The starting design is a nanobody of 124 residues, modelled against a mostly helical face of a DUF1871 domain-containing protein from Sphingomonadaceae.

Target sequence: MSEDTSLQMVRIVLHWAWDPIGVRGVEEAADEYDMYAPQVLKMLKANTPAEQIAGYLTSVVRDRMELPVQPDRDNDVSRMLQQLIVTSQ

Starting design: EVQVVESGGGLVQPGGSLRLSCAASGFALSDGDIDIAWYRQAPGNQHERVAIIFSNGKTKYRDSVKGRFTISRDNAKNTGYLQMNSLKSEDTAVYYCATERYDIENTGELISYWGQGTQVTVSS

Backbone model:
């Protein structure tokens, strides 16, 4: 799987499954989380434990979006990322 | 050692403009996923982020400054900028630059290097 394909798959999961702001399906906001995808992909390629990926997602919600954290969602999304986005290295 | 230094603050009348600079040293802004954010703090308030420019060049602004402030970065000069136009008395604050990255290798938490701040005063 090419890196560009893996990155696109991460972007899709962040937009449709994660979506802490609530913009899923809004075409004008389709890139809302794109700046976070490279870091997530980097962690996936490094076989980072799901808990650490979730820690990053939670920190982004707190620091960048200034929203109340939802650790259960972030944990679920992290496990989903590991299951759906298999990196070939 | 890592250092971030702001400059460009001052006294200006309402409707005026200022350009803030954020010079980084001890690391390169082009190294990895480093974001540049500008925060401000007025007396008695918590600090608030007014603008951020991500390593990919995407920008975000606080609603109260949209259309008036423009954040930019020049990685070759290791410097970030905040152009502030149409300034209002409510923009009076100490402005801080922070370089920010997430510690994705360990904690996933934000690591920030802050400057000491530059005063912006908007007064008629």

All structures and binding outcomes here are computational estimates, and none has been measured. Residues are numbered sequentially along each chain, not by an antibody scheme.

The binder's CDR3 loop lays Tyr102 and Ile104 across a patch that includes the target's Met43, Tyr56 and Val60. Its CDR2 loop gathers around the target's Met35, with lysines reaching to the acidic residues nearby. The target's Arg64 forms salt bridges with the binder's Asp35 and Glu100. Each design below adds one binder mutation to the working design, meaning the best one so far.

## Leucine at 106

The first design puts leucine in place of Asn106, a CDR3 residue that only grazes the target's Gln52. Predicted binding after this mutation is sharply reduced. The binder has no reliable placement on the target, so there are no new contacts to read. Such a faint original contact does not explain the loss, though asparagine may help shape the loop.

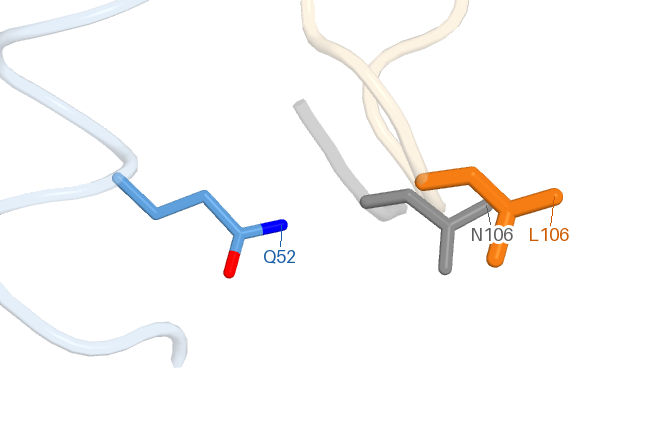
Leucine in place of binder Asn106, near target Gln52, with the old side chain in gray, the new one in orange and the target's residues in blue. These views use one predicted model apiece and draw its polar contacts as dashes; the discussion ignores those that don't recur across predictions.

## Glutamine at 110

Leu110 in CDR3 rests against the target's Asp63. With glutamine in its place, the computed call on binding is strongly unfavorable. No convincing complex emerges. Glutamine is similar in size but polar, which suggests that leucine's nonpolar surface matters here.

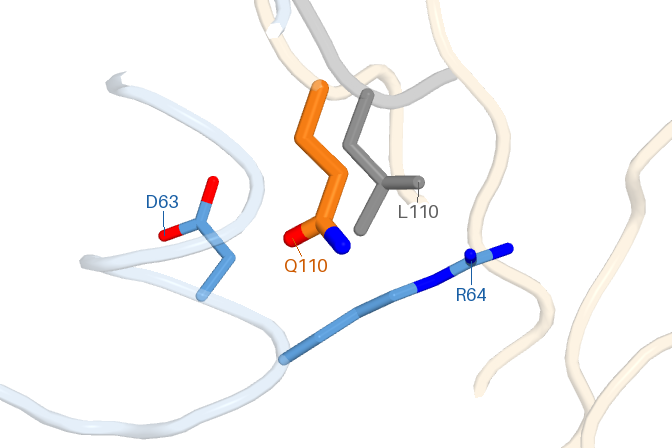
Glutamine in place of binder Leu110, with target Asp63 and Arg64.

## Arginine at 110

Arginine in place of Leu110 brings a positive charge to that same contact with the target's Asp63. Binding-wise, this variant is predicted to be impaired.

The arginine keeps the packing and adds a salt bridge to Asp63. Elsewhere, binder Asp33 pairs with target Arg64, while binder Arg49 leaves Arg64 for target Glu66. Charge pairing may be why arginine fares less badly than glutamine, but it apparently cannot make up for the leucine.

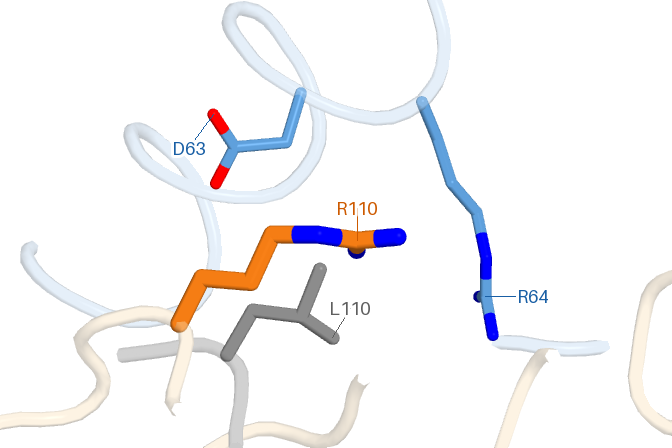
Arginine in place of binder Leu110, with target Asp63 and Arg64.

## Arginine at 54

This design has arginine in place of Phe54, whose ring in CDR2 lies against the target's Met35, Tyr36 and Arg64. Binding after the change is expected to be much weaker, and the binder's position becomes uncertain. The likely cost is losing an aromatic packing surface while bringing a positive charge near the target's own arginine.

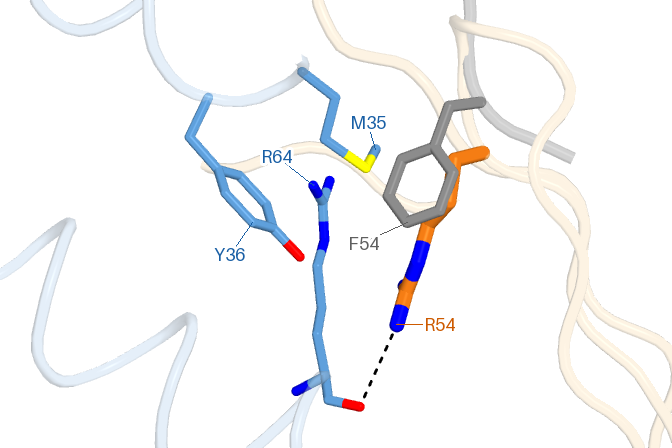
Arginine in place of binder Phe54, with target Met35, Tyr36 and Arg64.

## Isoleucine at 108

Gly108 in CDR3 hydrogen bonds through its backbone to the target's Ser59. For isoleucine in its place, the predicted effect on binding is heavily unfavorable, with no dependable bound arrangement. Glycine allows tight turns and close approaches, and a bulky, branched side chain could obstruct either.

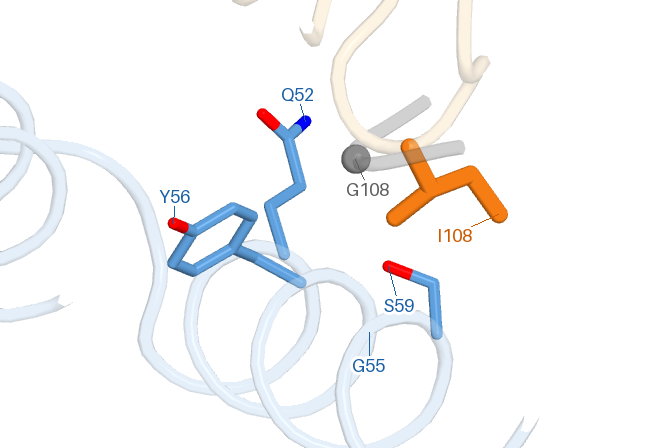
Isoleucine in place of binder Gly108, with target Gln52, Gly55, Tyr56 and Ser59.

## Tryptophan at 105

Next comes tryptophan in place of Glu105, a CDR3 residue that just brushes the target's Gln52. In modelled binding, the variant is improved, and it becomes the working design.

Trp105 lies against the target's Lys42, Met43 and Ala46, and its backbone hydrogen bonds to target Gln52. The broad ring probably helps by covering nonpolar surface that glutamate leaves unused. Even lysine offers such surface, along the carbon chain beneath its charged tip.

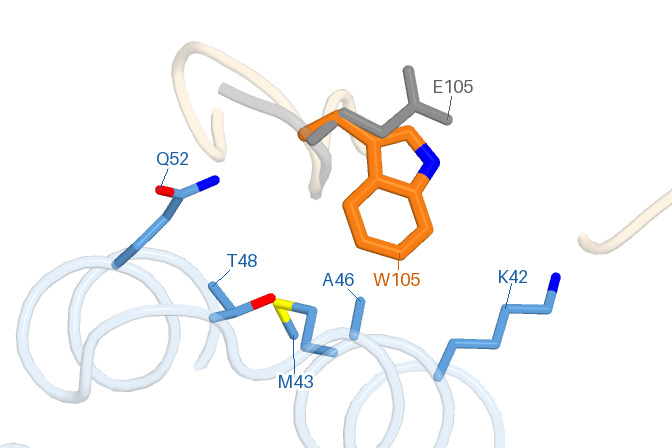
Tryptophan in place of binder Glu105, with target Lys42, Met43, Ala46, Thr48 and Gln52.

## Arginine at 58

Lys58 in CDR2 forms a salt bridge with the target's Asp31 and leans on its Met35. With arginine in place of Lys58, predicted binding is greatly reduced.

The arginine keeps both partners and also pairs with target Glu32, while binder Asn56 loses its contact with target Met35. Disturbed packing may contribute, but these contacts do not account for so large a drop.

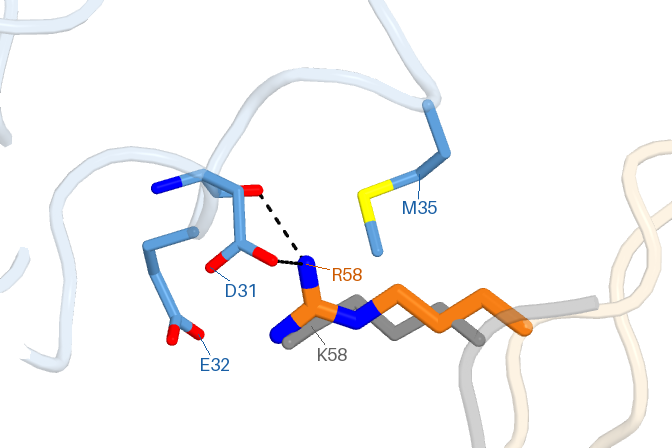
Arginine in place of binder Lys58, with target Asp31, Glu32 and Met35.

## Serine at 56

Serine in place of Asn56 shortens a CDR2 side chain that touches the target's Met35. The computed verdict on binding is strongly unfavorable, and the complex cannot be modelled with confidence. Serine may be too short to keep that contact, or may support the turn of the loop less well.

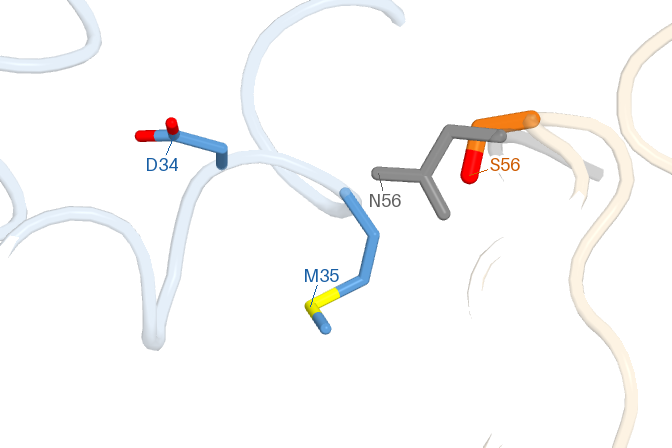
Serine in place of binder Asn56, with target Asp34 and Met35.

## Leucine at 106, beside Trp105

Leucine in place of Asn106 returns, now with Trp105 next door. The asparagine still makes only glancing contact with the target's Gln52. Binding-wise, the variant is predicted to be severely impaired, again without a reliable placement. The same result in both backgrounds fits a role for asparagine within the loop itself.

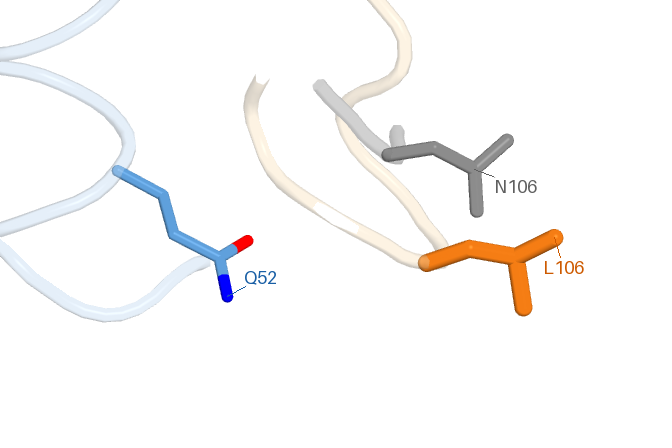
Leucine in place of binder Asn106, shown with target Gln52.

## Tyrosine at 55

Ser55 in CDR2 has no lasting contact with the target. With tyrosine in its place, predicted binding is improved, and Tyr55 joins Trp105 in the working design.

The tyrosine hydrogen bonds to the backbone of the target's Met35, plausibly spanning a gap that serine cannot. A close approach of like charges, between binder Glu109 and target Asp63, also disappears.

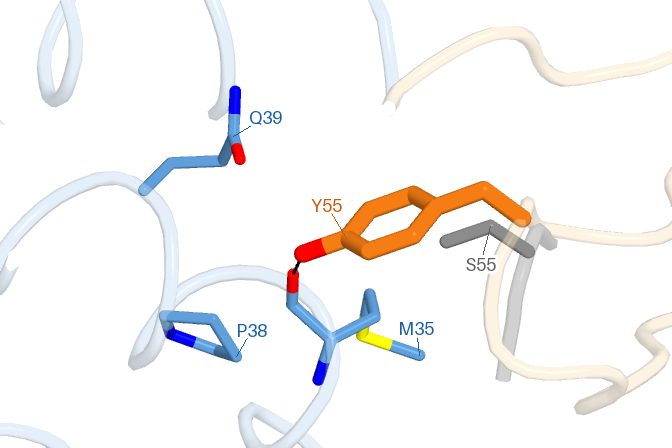
Tyrosine in place of binder Ser55, with target Met35, Pro38 and Gln39.

## Leucine at 104

Ile104 in CDR3 nestles among the target's Gln39, Lys42, Met43 and Tyr56, and its backbone hydrogen bonds to target Gln52. For leucine in place of Ile104, the computed call is unfavorable.

Leucine keeps these contacts except the one with Lys42, and binder Lys58 gains a hydrogen bond to the backbone of target Asp31. Leucine and isoleucine differ only in where they branch, so the site appears sensitive to shape.

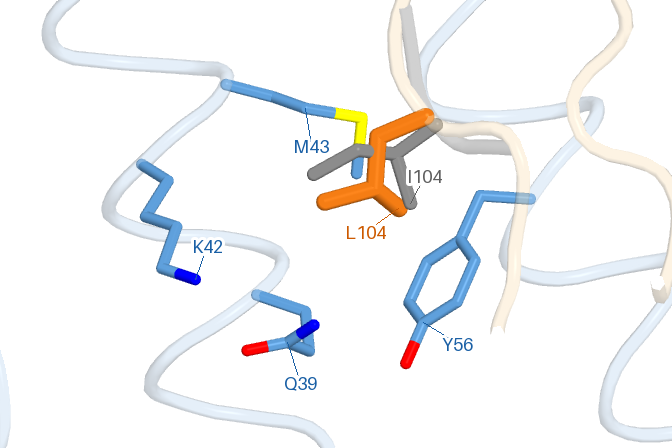
Leucine in place of binder Ile104, with target Gln39, Lys42, Met43 and Tyr56.

## Arginine at 58, with Tyr55 present

Arginine in place of Lys58 is now tried with Tyr55 in the same loop, where the lysine still pairs with the target's Asp31. In predicted binding, this variant is badly impaired. This time no trustworthy complex forms. Positive charge alone seems insufficient, perhaps because arginine's wider, flat head fits poorly here.

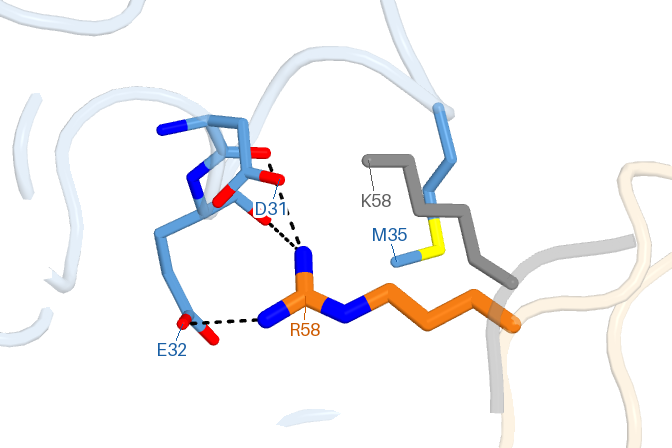
Arginine in place of binder Lys58, shown with target Asp31, Glu32 and Met35.

## Arginine at 102

Tyr102 in CDR3 contacts the target's Tyr56, Ser59, Val60 and Arg64 and hydrogen bonds to its Asp63. With arginine in place of Tyr102, expected binding falls steeply, and the binder finds no clear seat. As at position 54, a flexible, positive side chain is probably a poor substitute for a ring beside the target's Arg64.

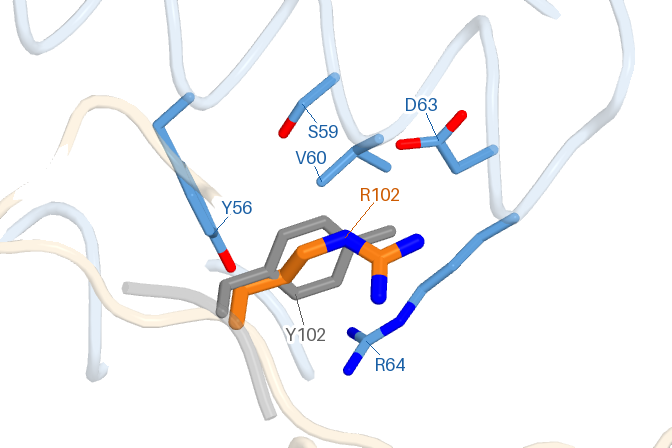
Arginine in place of binder Tyr102, with target Tyr56, Ser59, Val60, Asp63 and Arg64.

## Arginine at 104

Arginine in place of Ile104 changes the residue lying among the target's Gln39, Lys42, Met43 and Tyr56. The prediction for binding is strongly unfavorable, and the bound arrangement is uncertain. A site that favors isoleucine even over leucine is unlikely to suit a long, positive side chain, especially next to the target's Lys42.

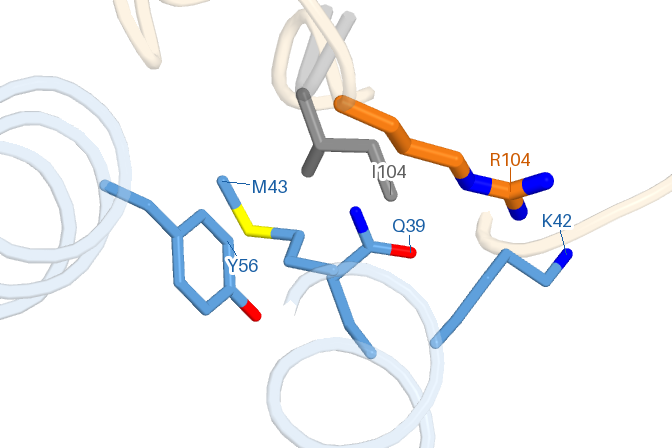
Arginine in place of binder Ile104, with target Gln39, Lys42, Met43 and Tyr56.

## Tryptophan at 60

This design puts tryptophan in place of Lys60, the CDR2 residue that forms a salt bridge with the target's Glu32. Binding-wise, it is modelled as greatly impaired.

The tryptophan makes no steady contact with the target. Binder Lys58 also loses its salt bridge to target Asp31, and binder Tyr102 its hydrogen bond to target Asp63. Binder Arg49 picks up target Glu66, but binder Glu109 again sits near the like charge of Asp63. This acidic edge of the target seems to need a charged partner more than a large ring.

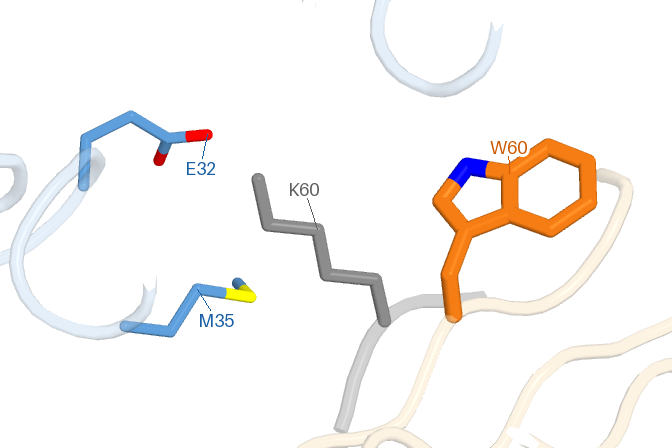
Tryptophan in place of binder Lys60, with target Glu32 and Met35.

## Proline at 104

Proline in place of Ile104 alters both a side chain packed around the target's Met43 and Tyr56 and a backbone bonded to its Gln52. Computed binding after this mutation is far weaker, with no credible fit to the target. Proline has no backbone amide hydrogen and restricts how the chain bends, so it may distort the loop as well as fill the site poorly.

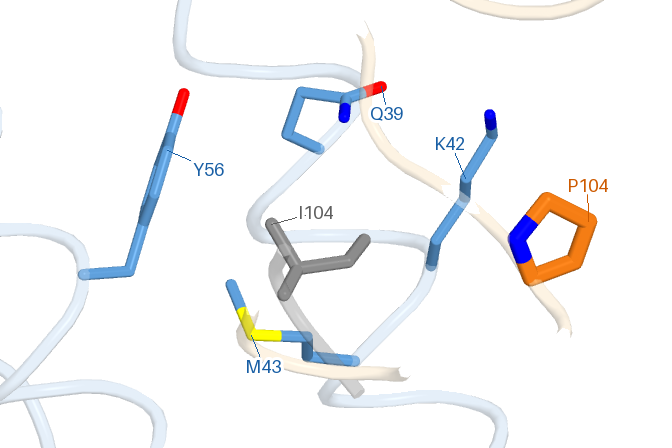
Proline in place of binder Ile104, laid onto the working design's pose, with target Gln39, Lys42, Met43 and Tyr56.

## Phenylalanine at 101

Arg101 in CDR3 makes no consistent contact with the target. For phenylalanine in its place, the computed call on binding is favorable, and the mutation is kept.

Phe101 makes no steady contact either. Elsewhere, binder Tyr55 now packs against target Met35 and binder Leu110 against target Arg64, although binder Glu109 comes close to the like charge of target Asp63. The benefit is presumably indirect, perhaps through the way CDR3 is held, and the contacts do not settle its cause.

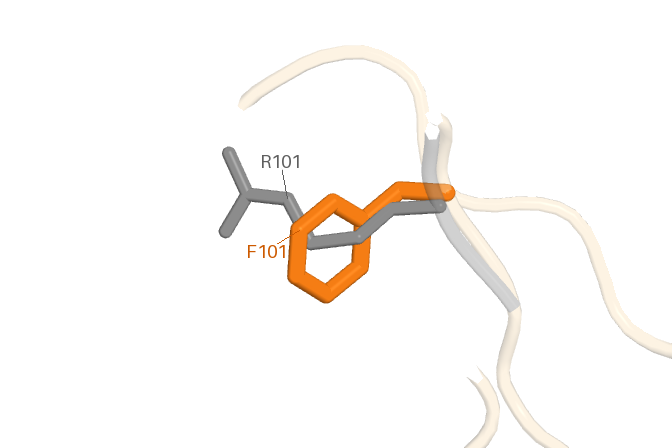
Phenylalanine in place of binder Arg101, with no target residue close enough to be drawn.

## What this target wants

The best design of the series carries tyrosine in place of Ser55, phenylalanine in place of Arg101 and tryptophan in place of Glu105. It is predicted to bind far better than the starting design, and its interface is modelled with confidence.

Final design: EVQVVESGGGLVQPGGSLRLSCAASGFALSDGDIDIAWYRQAPGNQHERVAIIFYNGKTKYRDSVKGRFTISRDNAKNTGYLQMNSLKSEDTAVYYCATEFYDIWNTGELISYWGQGTQVTVSS

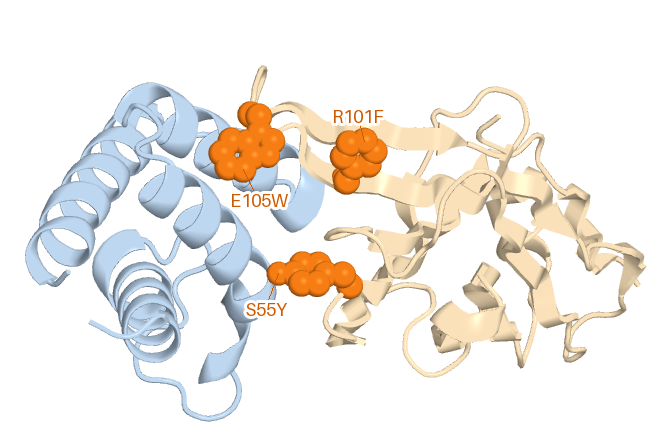
The whole final complex, with the target in pale blue, the binder in pale orange and the side chains that differ from the start as orange spheres.

The predictions favor aromatic and nonpolar side chains against the target's helices. In CDR3, that means tyrosine at 102, isoleucine at 104, tryptophan at 105 and leucine at 110, with phenylalanine at 101 apparently helping indirectly. In CDR2, it means Phe54, Tyr55 and the polar Asn56 around the target's Met35.

Matched charges accompany this packing. The predictions favor lysines at binder positions 58 and 60, facing the target's Asp31 and Glu32. Binder Asp35 and Glu100 pair with target Arg64, binder Asp33 with target Lys42, and binder Glu109 with target Arg62, though no design tests these pairs directly.

The changes to avoid, as modelled, are polar or charged replacements at binder positions 54, 102, 104 and 110, proline at 104, and bulky nonpolar residues in place of Asn106 or Gly108. Even conservative swaps, such as leucine at 104, serine at 56 or arginine at 58, lower predicted binding. On this surface, the fit of a side chain appears to matter more than an extra salt bridge.